Binder design against a bacterial histidine triad (HIT) protein

Target sequence: MDRLWAPWRVEYLTQPPAPGCIFCAEGDDRELLIIHRTPLARVMLNRYPYSNGHLLVSLHRHTGELGDLSGEEMQELFRAVALCREVLIRASRPDGFNIGLNLGKVAGAGVEDHLHLHVVPRWNGDSNFMSAVADTRVIPEDLLATYDRLRPFFPGREDS

Starting binder sequence: GEDDEYEQYEYPFEGDNFTAKVELFKDPEDDKVYLILEINNHKDGDDDDYPITDEEIEKMEEAFLEIFKKAKEILKEFQ

In silico complex, binder last:
Amino acid sequence: MDRLWAPWRVEYLTQPPAPGCIFCAEGDDRELLIIHRTPLARVMLNRYPYSNGHLLVSLHRHTGELGDLSGEEMQELFRAVALCREVLIRASRPDGFNIGLNLGKVAGAGVEDHLHLHVVPRWNGDSNFMSAVADTRVIPEDLLATYDRLRPFFPGREDS
Amino acid sequence: GEDDEYEQYEYPFEGDNFTAKVELFKDPEDDKVYLILEINNHKDGDDDDYPITDEEIEKMEEAFLEIFKKAKEILKEFQ
């Protein structure tokens, strides 16, 4: 039984509780790790990554239900995911990606049901190794340096 | 087969620069539904220049939307 690697299945077990919805937060983009914005969506660097450059894609609008998404919202989410792939390829040359979401309710975490997609870059030789490491958190040692390194690869904001 | 605890749907597809598979499954241990897209980039020879084309984006989007429809049906069955 070979399921695809999906580290976000245990997201609520491995993150400290948060006082509100991090995907709705407003403020300074760099402090909030918002690395790119589109009209309907945002891309955030994950504060608790499973691999270097782990990105999160969500709508600005708070919704947790697939049925609530318009066609435009769905399309913009996926195009943002595709952009994340292109950015990460240029910046760090991963061999592939595991992309996905938890569609069930998040229990006990304080994060409300705000739909978000994980974009997790992956490198060769490691399907067995990555399975063994899947329970091991990457320590985010220079998260803002990672932010500053990746941000120039995103289009649309020339000096913002 | 014996003791299949998952409901699982797969949608494999590929482009010139990648292979991919979308999987939707319900985990019997936590009753949550997970959607996973795995992408393996082609890395041939000298360059890691493997951009995704607009046509490949459309194929990924179609696969994702189809799996989203199935996820909606599965979640509805558990209400």

All structures here are computed models of the complex, and all binding outcomes are predictions, not measurements.

The starting binder is the initial reference, and against it K21W, I36K and L37F lower predicted affinity. On the binder's third strand, Leu37 lies against target Ile99 and shares a backbone hydrogen bond with it, whereas Phe37 only grazes it. Lys36 keeps contact with target Trp8 but loses Ala6, and position 21 stays clear of the target. Disturbed strand pairing is a plausible cause.

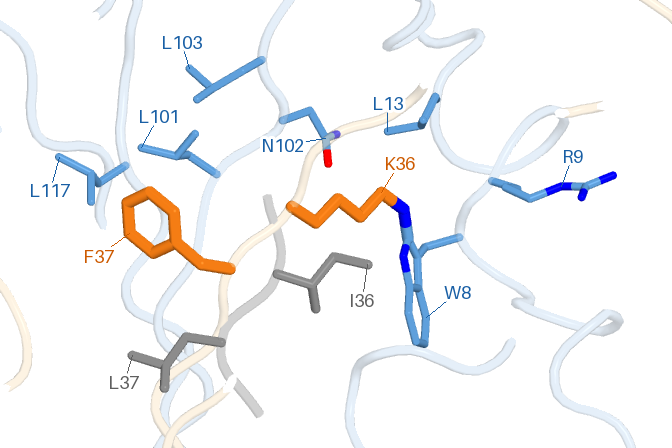
I36K and L37F near target Trp8, Arg9 and Leu101, with the old binder overlaid on the new pose, old side chains gray, new ones orange and target residues blue. Dashes in these pictures mark polar contacts in a single prediction; a bond that most other predictions lack is treated as absent in the text.

With I39Y, I52Y, I57Q and M60I, computed binding goes down. Binder Tyr39 gains a hydrogen bond to target Arg85 but gives up Ile99 and Arg122, while Tyr52 retains the loop's contact with Arg85. In the binder's helix, Gln57 loses the packing against target Arg79 and Ala82, and Ile60 no longer reaches Phe78. The new polar contact apparently cannot offset these losses.

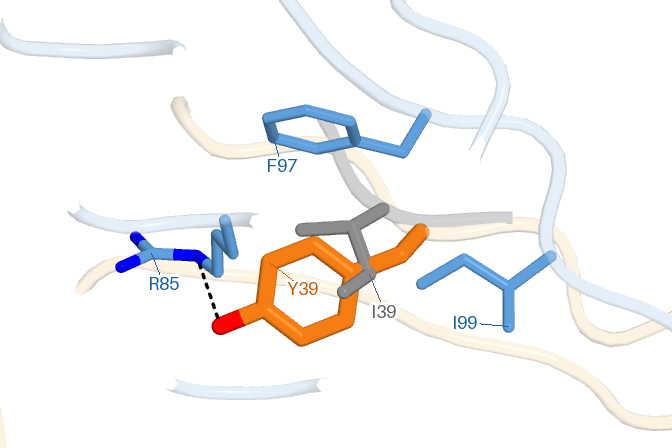
I39Y beside target Arg85, Phe97 and Ile99.

The variant carrying F18D, Y50W, I52M and L65I is a poorer predicted binder. In the binder's loop, Trp50 loses the contact Tyr50 makes with target Ile89, and Met52 only brushes Arg85. Asp18 drops a marginal contact, while Ile65 still meets target Met74. Nearby hydrogen bonds to target Arg122 also disappear, suggesting that the disturbance spreads into the strand.

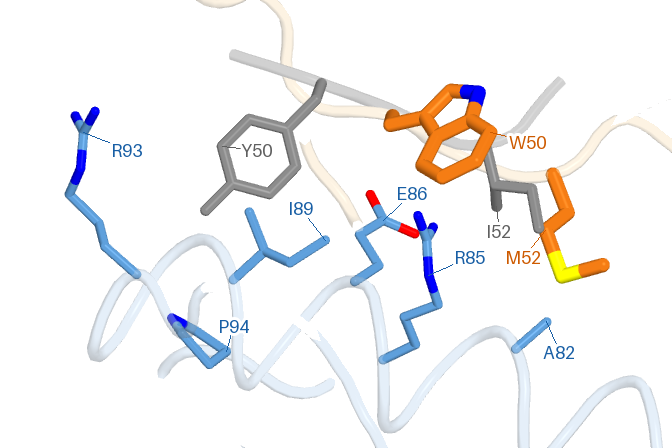
I52M and Y50W near target Ala82, Arg85 and Ile89.

K21Q and K72Q are predicted to be tolerated, and the reference stays as it is. Neither binder lysine has a lasting target contact, and of the glutamines only Gln72 comes near, skimming target Gly67. Both positions seem peripheral.

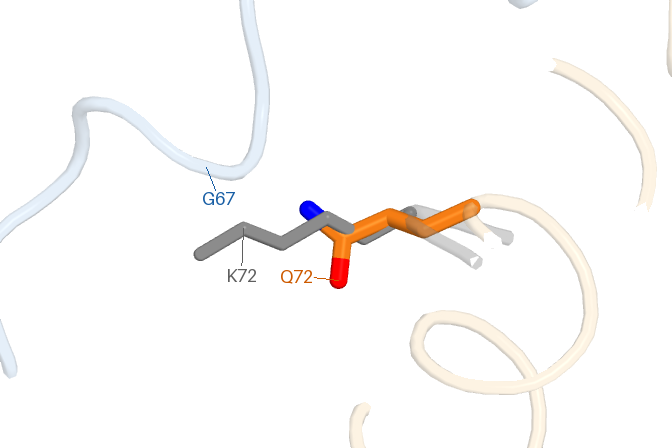
K72Q beside target Gly67.

Predicted affinity is lower with F18M, Y34A and E61D, and the binder shifts on the target. On the third strand, Tyr34 spans target Arg9 and Asn102, but the small Ala34 touches only Arg9. In the helix, Asp61 trades packing against target Gln75 and Phe78 for a salt bridge to Arg85. Met18 makes no lasting contact. The lost packing may matter more than the new charge pair.

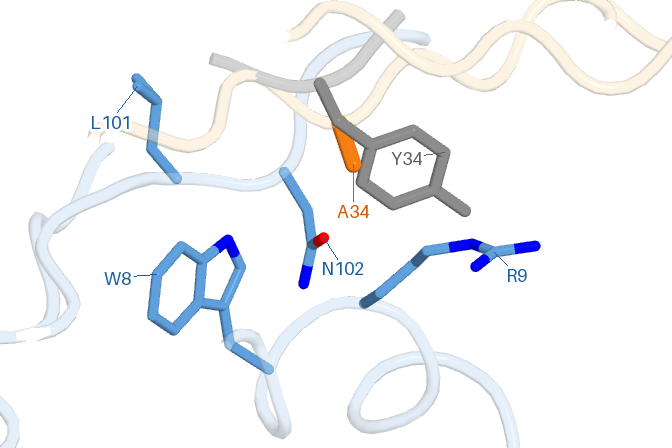
Y34A near target Trp8, Arg9 and Asn102.

Together, Y34F, N41L, K43P and E61A are predicted to be damaging. Binder Asn41 secures the end of the strand through hydrogen bonds to target Arg85, Pro94 and Asp95, all of which Leu41 loses, and Pro43 removes the salt bridge to Asp95. The pose shifts, taking Phe34 to target Tyr12 and Leu13, and Ala61 to Met74. Losing the polar anchor could explain the slip.

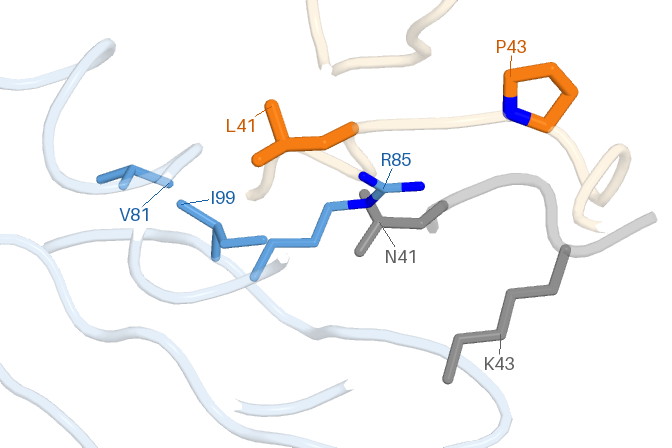
N41L and K43P near target Val81, Arg85 and Ile99, with the old binder overlaid on the new pose.

Computed binding falls with K43E, P51M, E61R and F64E. Glu43 reverses the loop charge that pairs with target Asp95, and that contact goes. On the binder's helix, Phe64 fits against target Phe78 and Leu117, while Glu64 keeps only Phe78 and puts a carboxylate in nonpolar surroundings, probably at a cost. Arg61 merely skims target Gln75, though Met51 gains contact with Glu86.

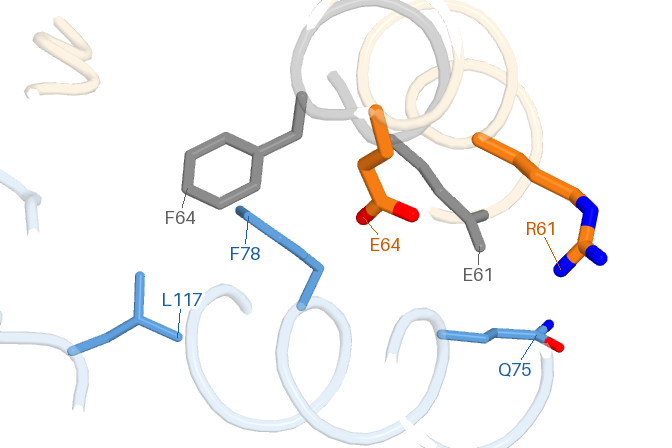
E61R and F64E near target Gln75, Phe78 and Leu117.

F18S, K32M and L65A make a poorer predicted binder. Binder Met32 adds target Asn102 to the existing Gly104 contact, and Ser18 remains marginal. Ala65, however, is too short to reach target Met74 as Leu65 does. That gap along the binder's helix is the most evident liability, though it is not tested alone.

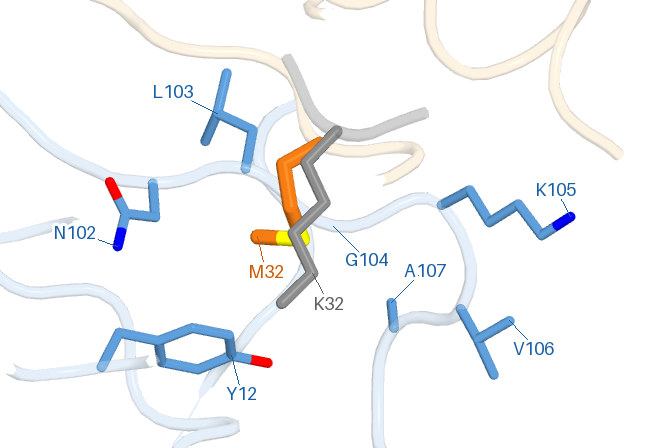
K32M beside target Asn102 and Gly104.

The set L35W, D48S, M60R and F64L is predicted to be damaging. Binder Trp35 keeps its strand pairing and spreads onto target Ile99 and Gly100, and the Ser48 backbone bonds to Arg93. But Arg60 sits close to the like-charged target Arg85, and Leu64 leaves Phe78 and Leu117 for Ala82. Repulsion and a loosened hydrophobic core may outweigh the gains.

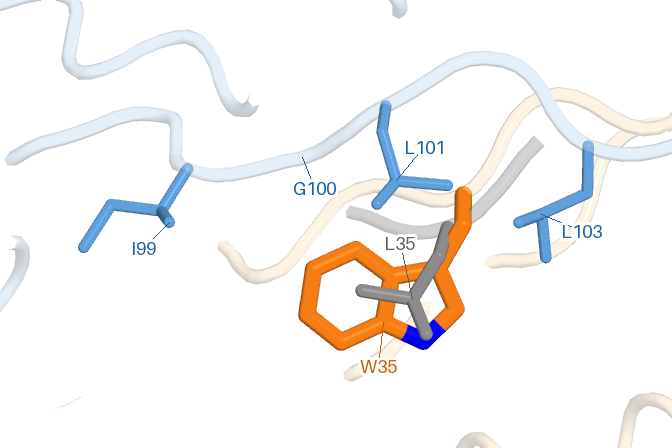
L35W against target Ile99, Gly100, Leu101 and Leu103.

L37G with L75N lowers predicted affinity. Binder Gly37 preserves the backbone hydrogen bond to target Ile99 but has no side chain to cover it, and glycine generally destabilizes strands. Further along, in the helix, polar Asn75 hardly reaches target Leu103, on which Leu75 rests. Backbone pairing seems to need nonpolar packing around it.

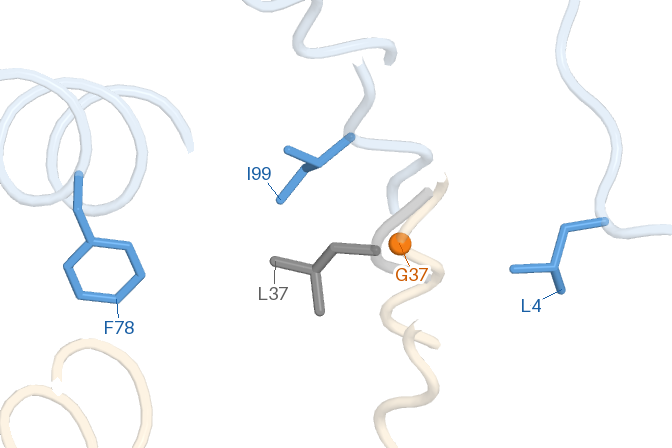
L37G near target Leu4, Phe78 and Ile99.

With K21V, V33S, L37R and N41L, computed binding drops sharply. No reliable pose emerges, so the new contacts cannot be read. In the reference, binder Val33 and Leu37 lie against target Leu103 and Ile99, and Asn41 makes polar bonds around Asp95. Making the hydrophobic sites polar and the polar site hydrophobic plausibly undoes the whole strand.

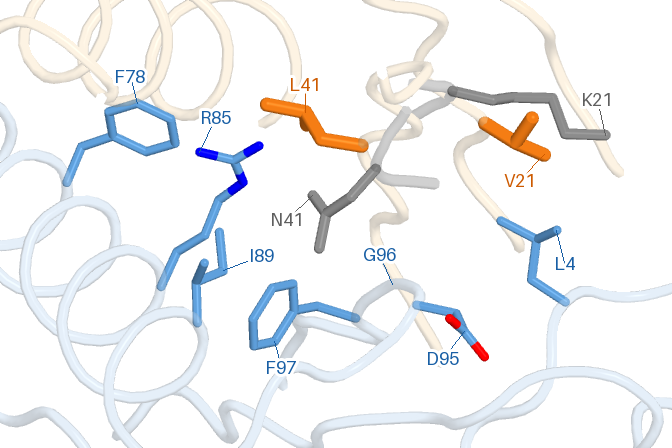
N41L and K21V, with the variant overlaid on the reference pose near target Leu4, Arg85 and Asp95.

Predicted affinity is essentially unchanged by K32N, V33W and I39E. Binder Trp33 still covers target Leu103 and extends the backbone pairing to Gly104, while Asn32 adds contact with Asn102. Glu39 loses target Ile99 but keeps Phe97 and forms a salt bridge with Arg85, which may compensate. The variant is not carried forward.

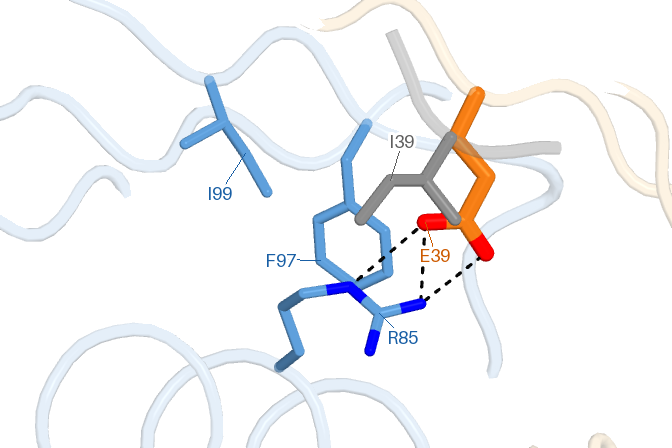
I39E beside target Arg85, Phe97 and Ile99.

N17D, L24I, M60D and E61W are predicted to be tolerated, leaving the reference in place. Binder Trp61 meets target Gln75 and Phe78 just as Glu61 does, and positions 17 and 24 contribute little before or after. Asp60 loses target Phe78, but binder Phe68 picks up that contact, perhaps making up the difference.

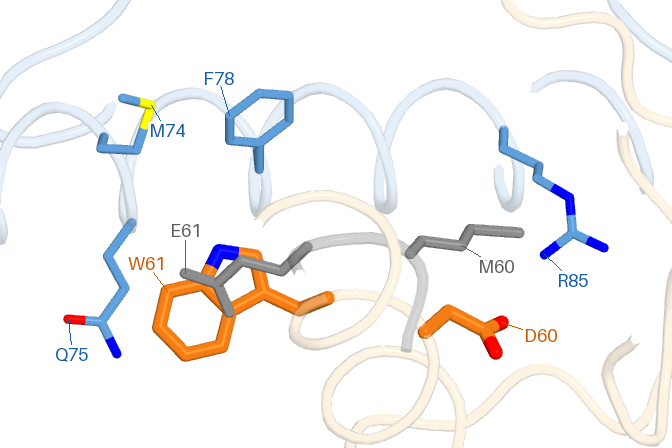
E61W and M60D near target Gln75, Phe78 and Arg85.

Computed binding holds level with D27E, Y34E and F68D, so these are not kept either. Binder Glu27 moves its salt bridge from target Arg9 to Arg3, and Glu34 takes over Arg9 while losing Asn102. Asp68 keeps target Leu66 but not Met74. A new salt bridge from binder Asp54 to target Arg79 may help balance the reduced packing.

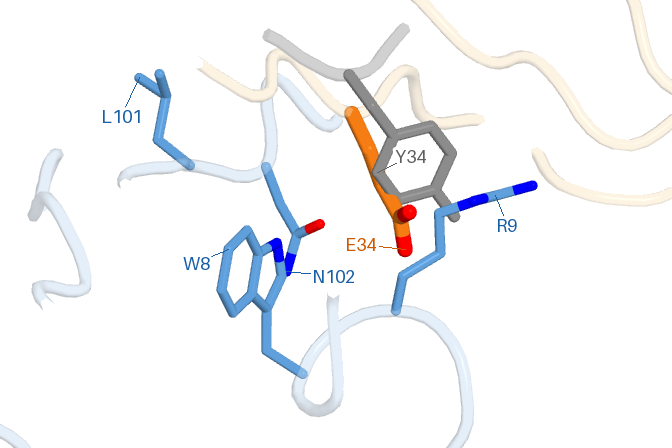
Y34E near target Trp8, Arg9 and Asn102.

D54E and E61A give a better predicted binder, which becomes the reference. In the binder's helix, Asp54 has no lasting contact, while the longer Glu54 forms a salt bridge with target Arg79. Ala61 gives up target Gln75 but stays against Phe78, where a small nonpolar group may suit better than a carboxylate. E61A also appeared in a variant with lower predicted affinity, and neither substitution is isolated.

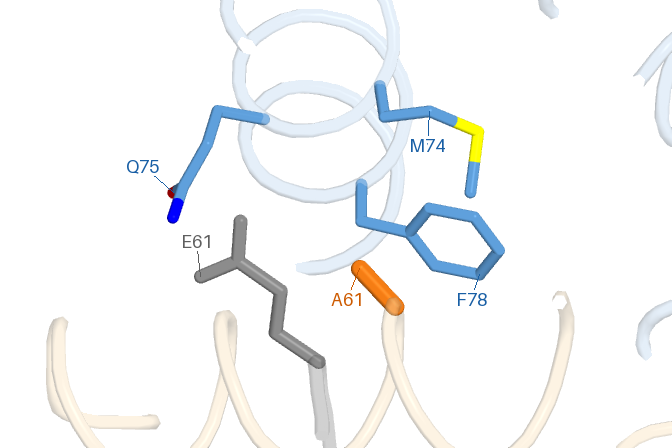
E61A near target Met74, Gln75 and Phe78.

Adding E7D, Y34F, I39L and I52M is predicted to be advantageous, and all are carried forward. Binder Phe34 touches target Arg9 and Asn102, whereas Tyr34 in this reference meets only Asn102. Leu39 releases target Ile99 but keeps its backbone bonds, and binder Phe64 now reaches Ile99 and Gly100, suggesting a repacked core. Met52 retains target Ala82 without Arg85, and Asp7 stays out of contact. Y34F and I52M both appeared earlier in poorer predicted binders, so context seems to matter.

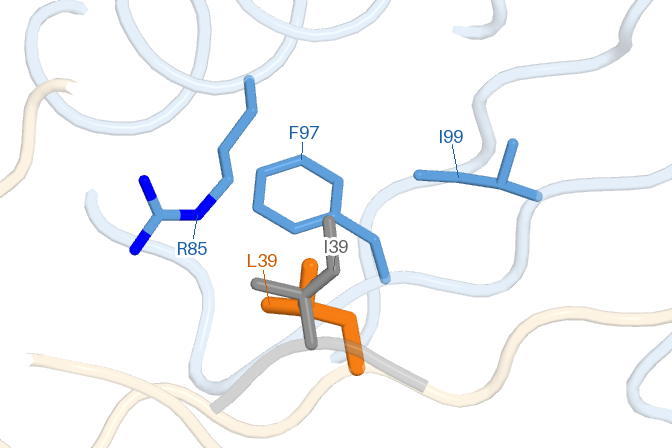
I39L beside target Arg85, Phe97 and Ile99.

V33I, L37M and F68Y raise predicted affinity over that reference and are kept. Binder Ile33 adds packing on target Leu103 and a backbone bond to Gly104. Met37 preserves both the pairing and the packing with target Ile99. In the helix, Tyr68 keeps its ring against target Leu66 and Leu103, adds Gly67 and hydrogen-bonds to Glu65. The hydroxyl seems suited to this polar rim, though the credit is shared.

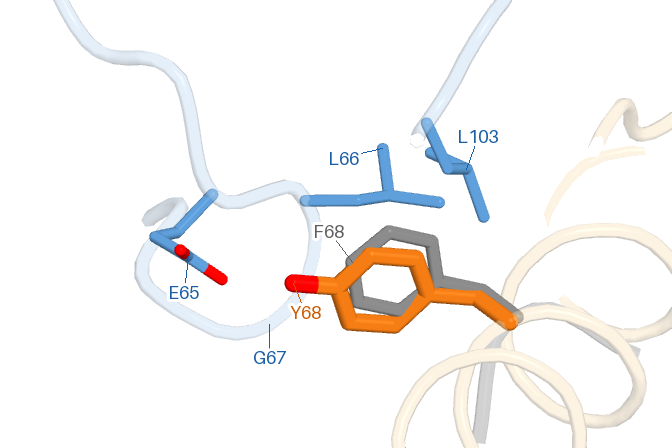
F68Y beside target Glu65, Leu66, Gly67 and Leu103.

This variant is the best overall, with a confidently modeled interface and much higher predicted affinity than the start. It carries E7D, V33I, Y34F, L37M, I39L, I52M, D54E, E61A and F68Y.

Final binder sequence: GEDDEYDQYEYPFEGDNFTAKVELFKDPEDDKIFLIMELNNHKDGDDDDYPMTEEEIEKMAEAFLEIYKKAKEILKEFQ

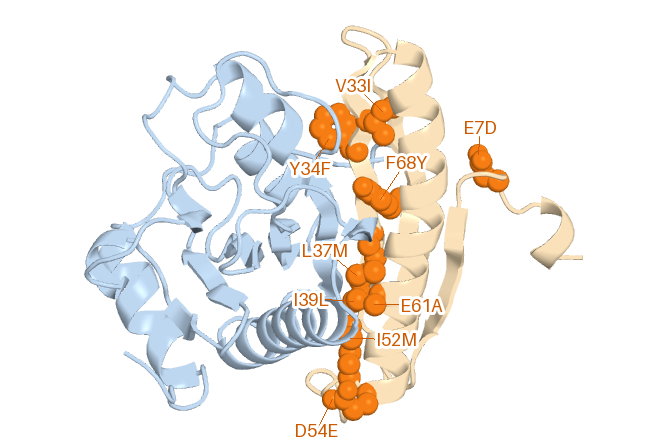
The final complex, with the target pale blue, the binder pale orange and the side chains that differ from the start as orange spheres.

The predictions favor a binder strand that pairs with the target from Asp95 to Gly104. Binder positions 33, 35 and 37 suit hydrophobic side chains facing target Leu103, Leu101 and Ile99, with leucine or methionine preferred at 37. Binder position 39 takes leucine or isoleucine against target Phe97 and tolerates glutamate. Phe34 and Ile36 cover the target's Trp8 region, while Asn41 and Lys43 anchor the strand's end at target Asp95.

Along the binder's helix, the predictions favor Phe64 against target Phe78 and Leu117, nonpolar support from Ile57, Met60 and Ala61, glutamate at 54 facing target Arg79, and tyrosine at 68 beside target Glu65. Substitutions to avoid, each seen only in combination, include glycine, phenylalanine or arginine at binder position 37, leucine at 41, loss of the positive charge at 43 or the ring at 64, alanine at 65, and arginine at 60 next to target Arg85.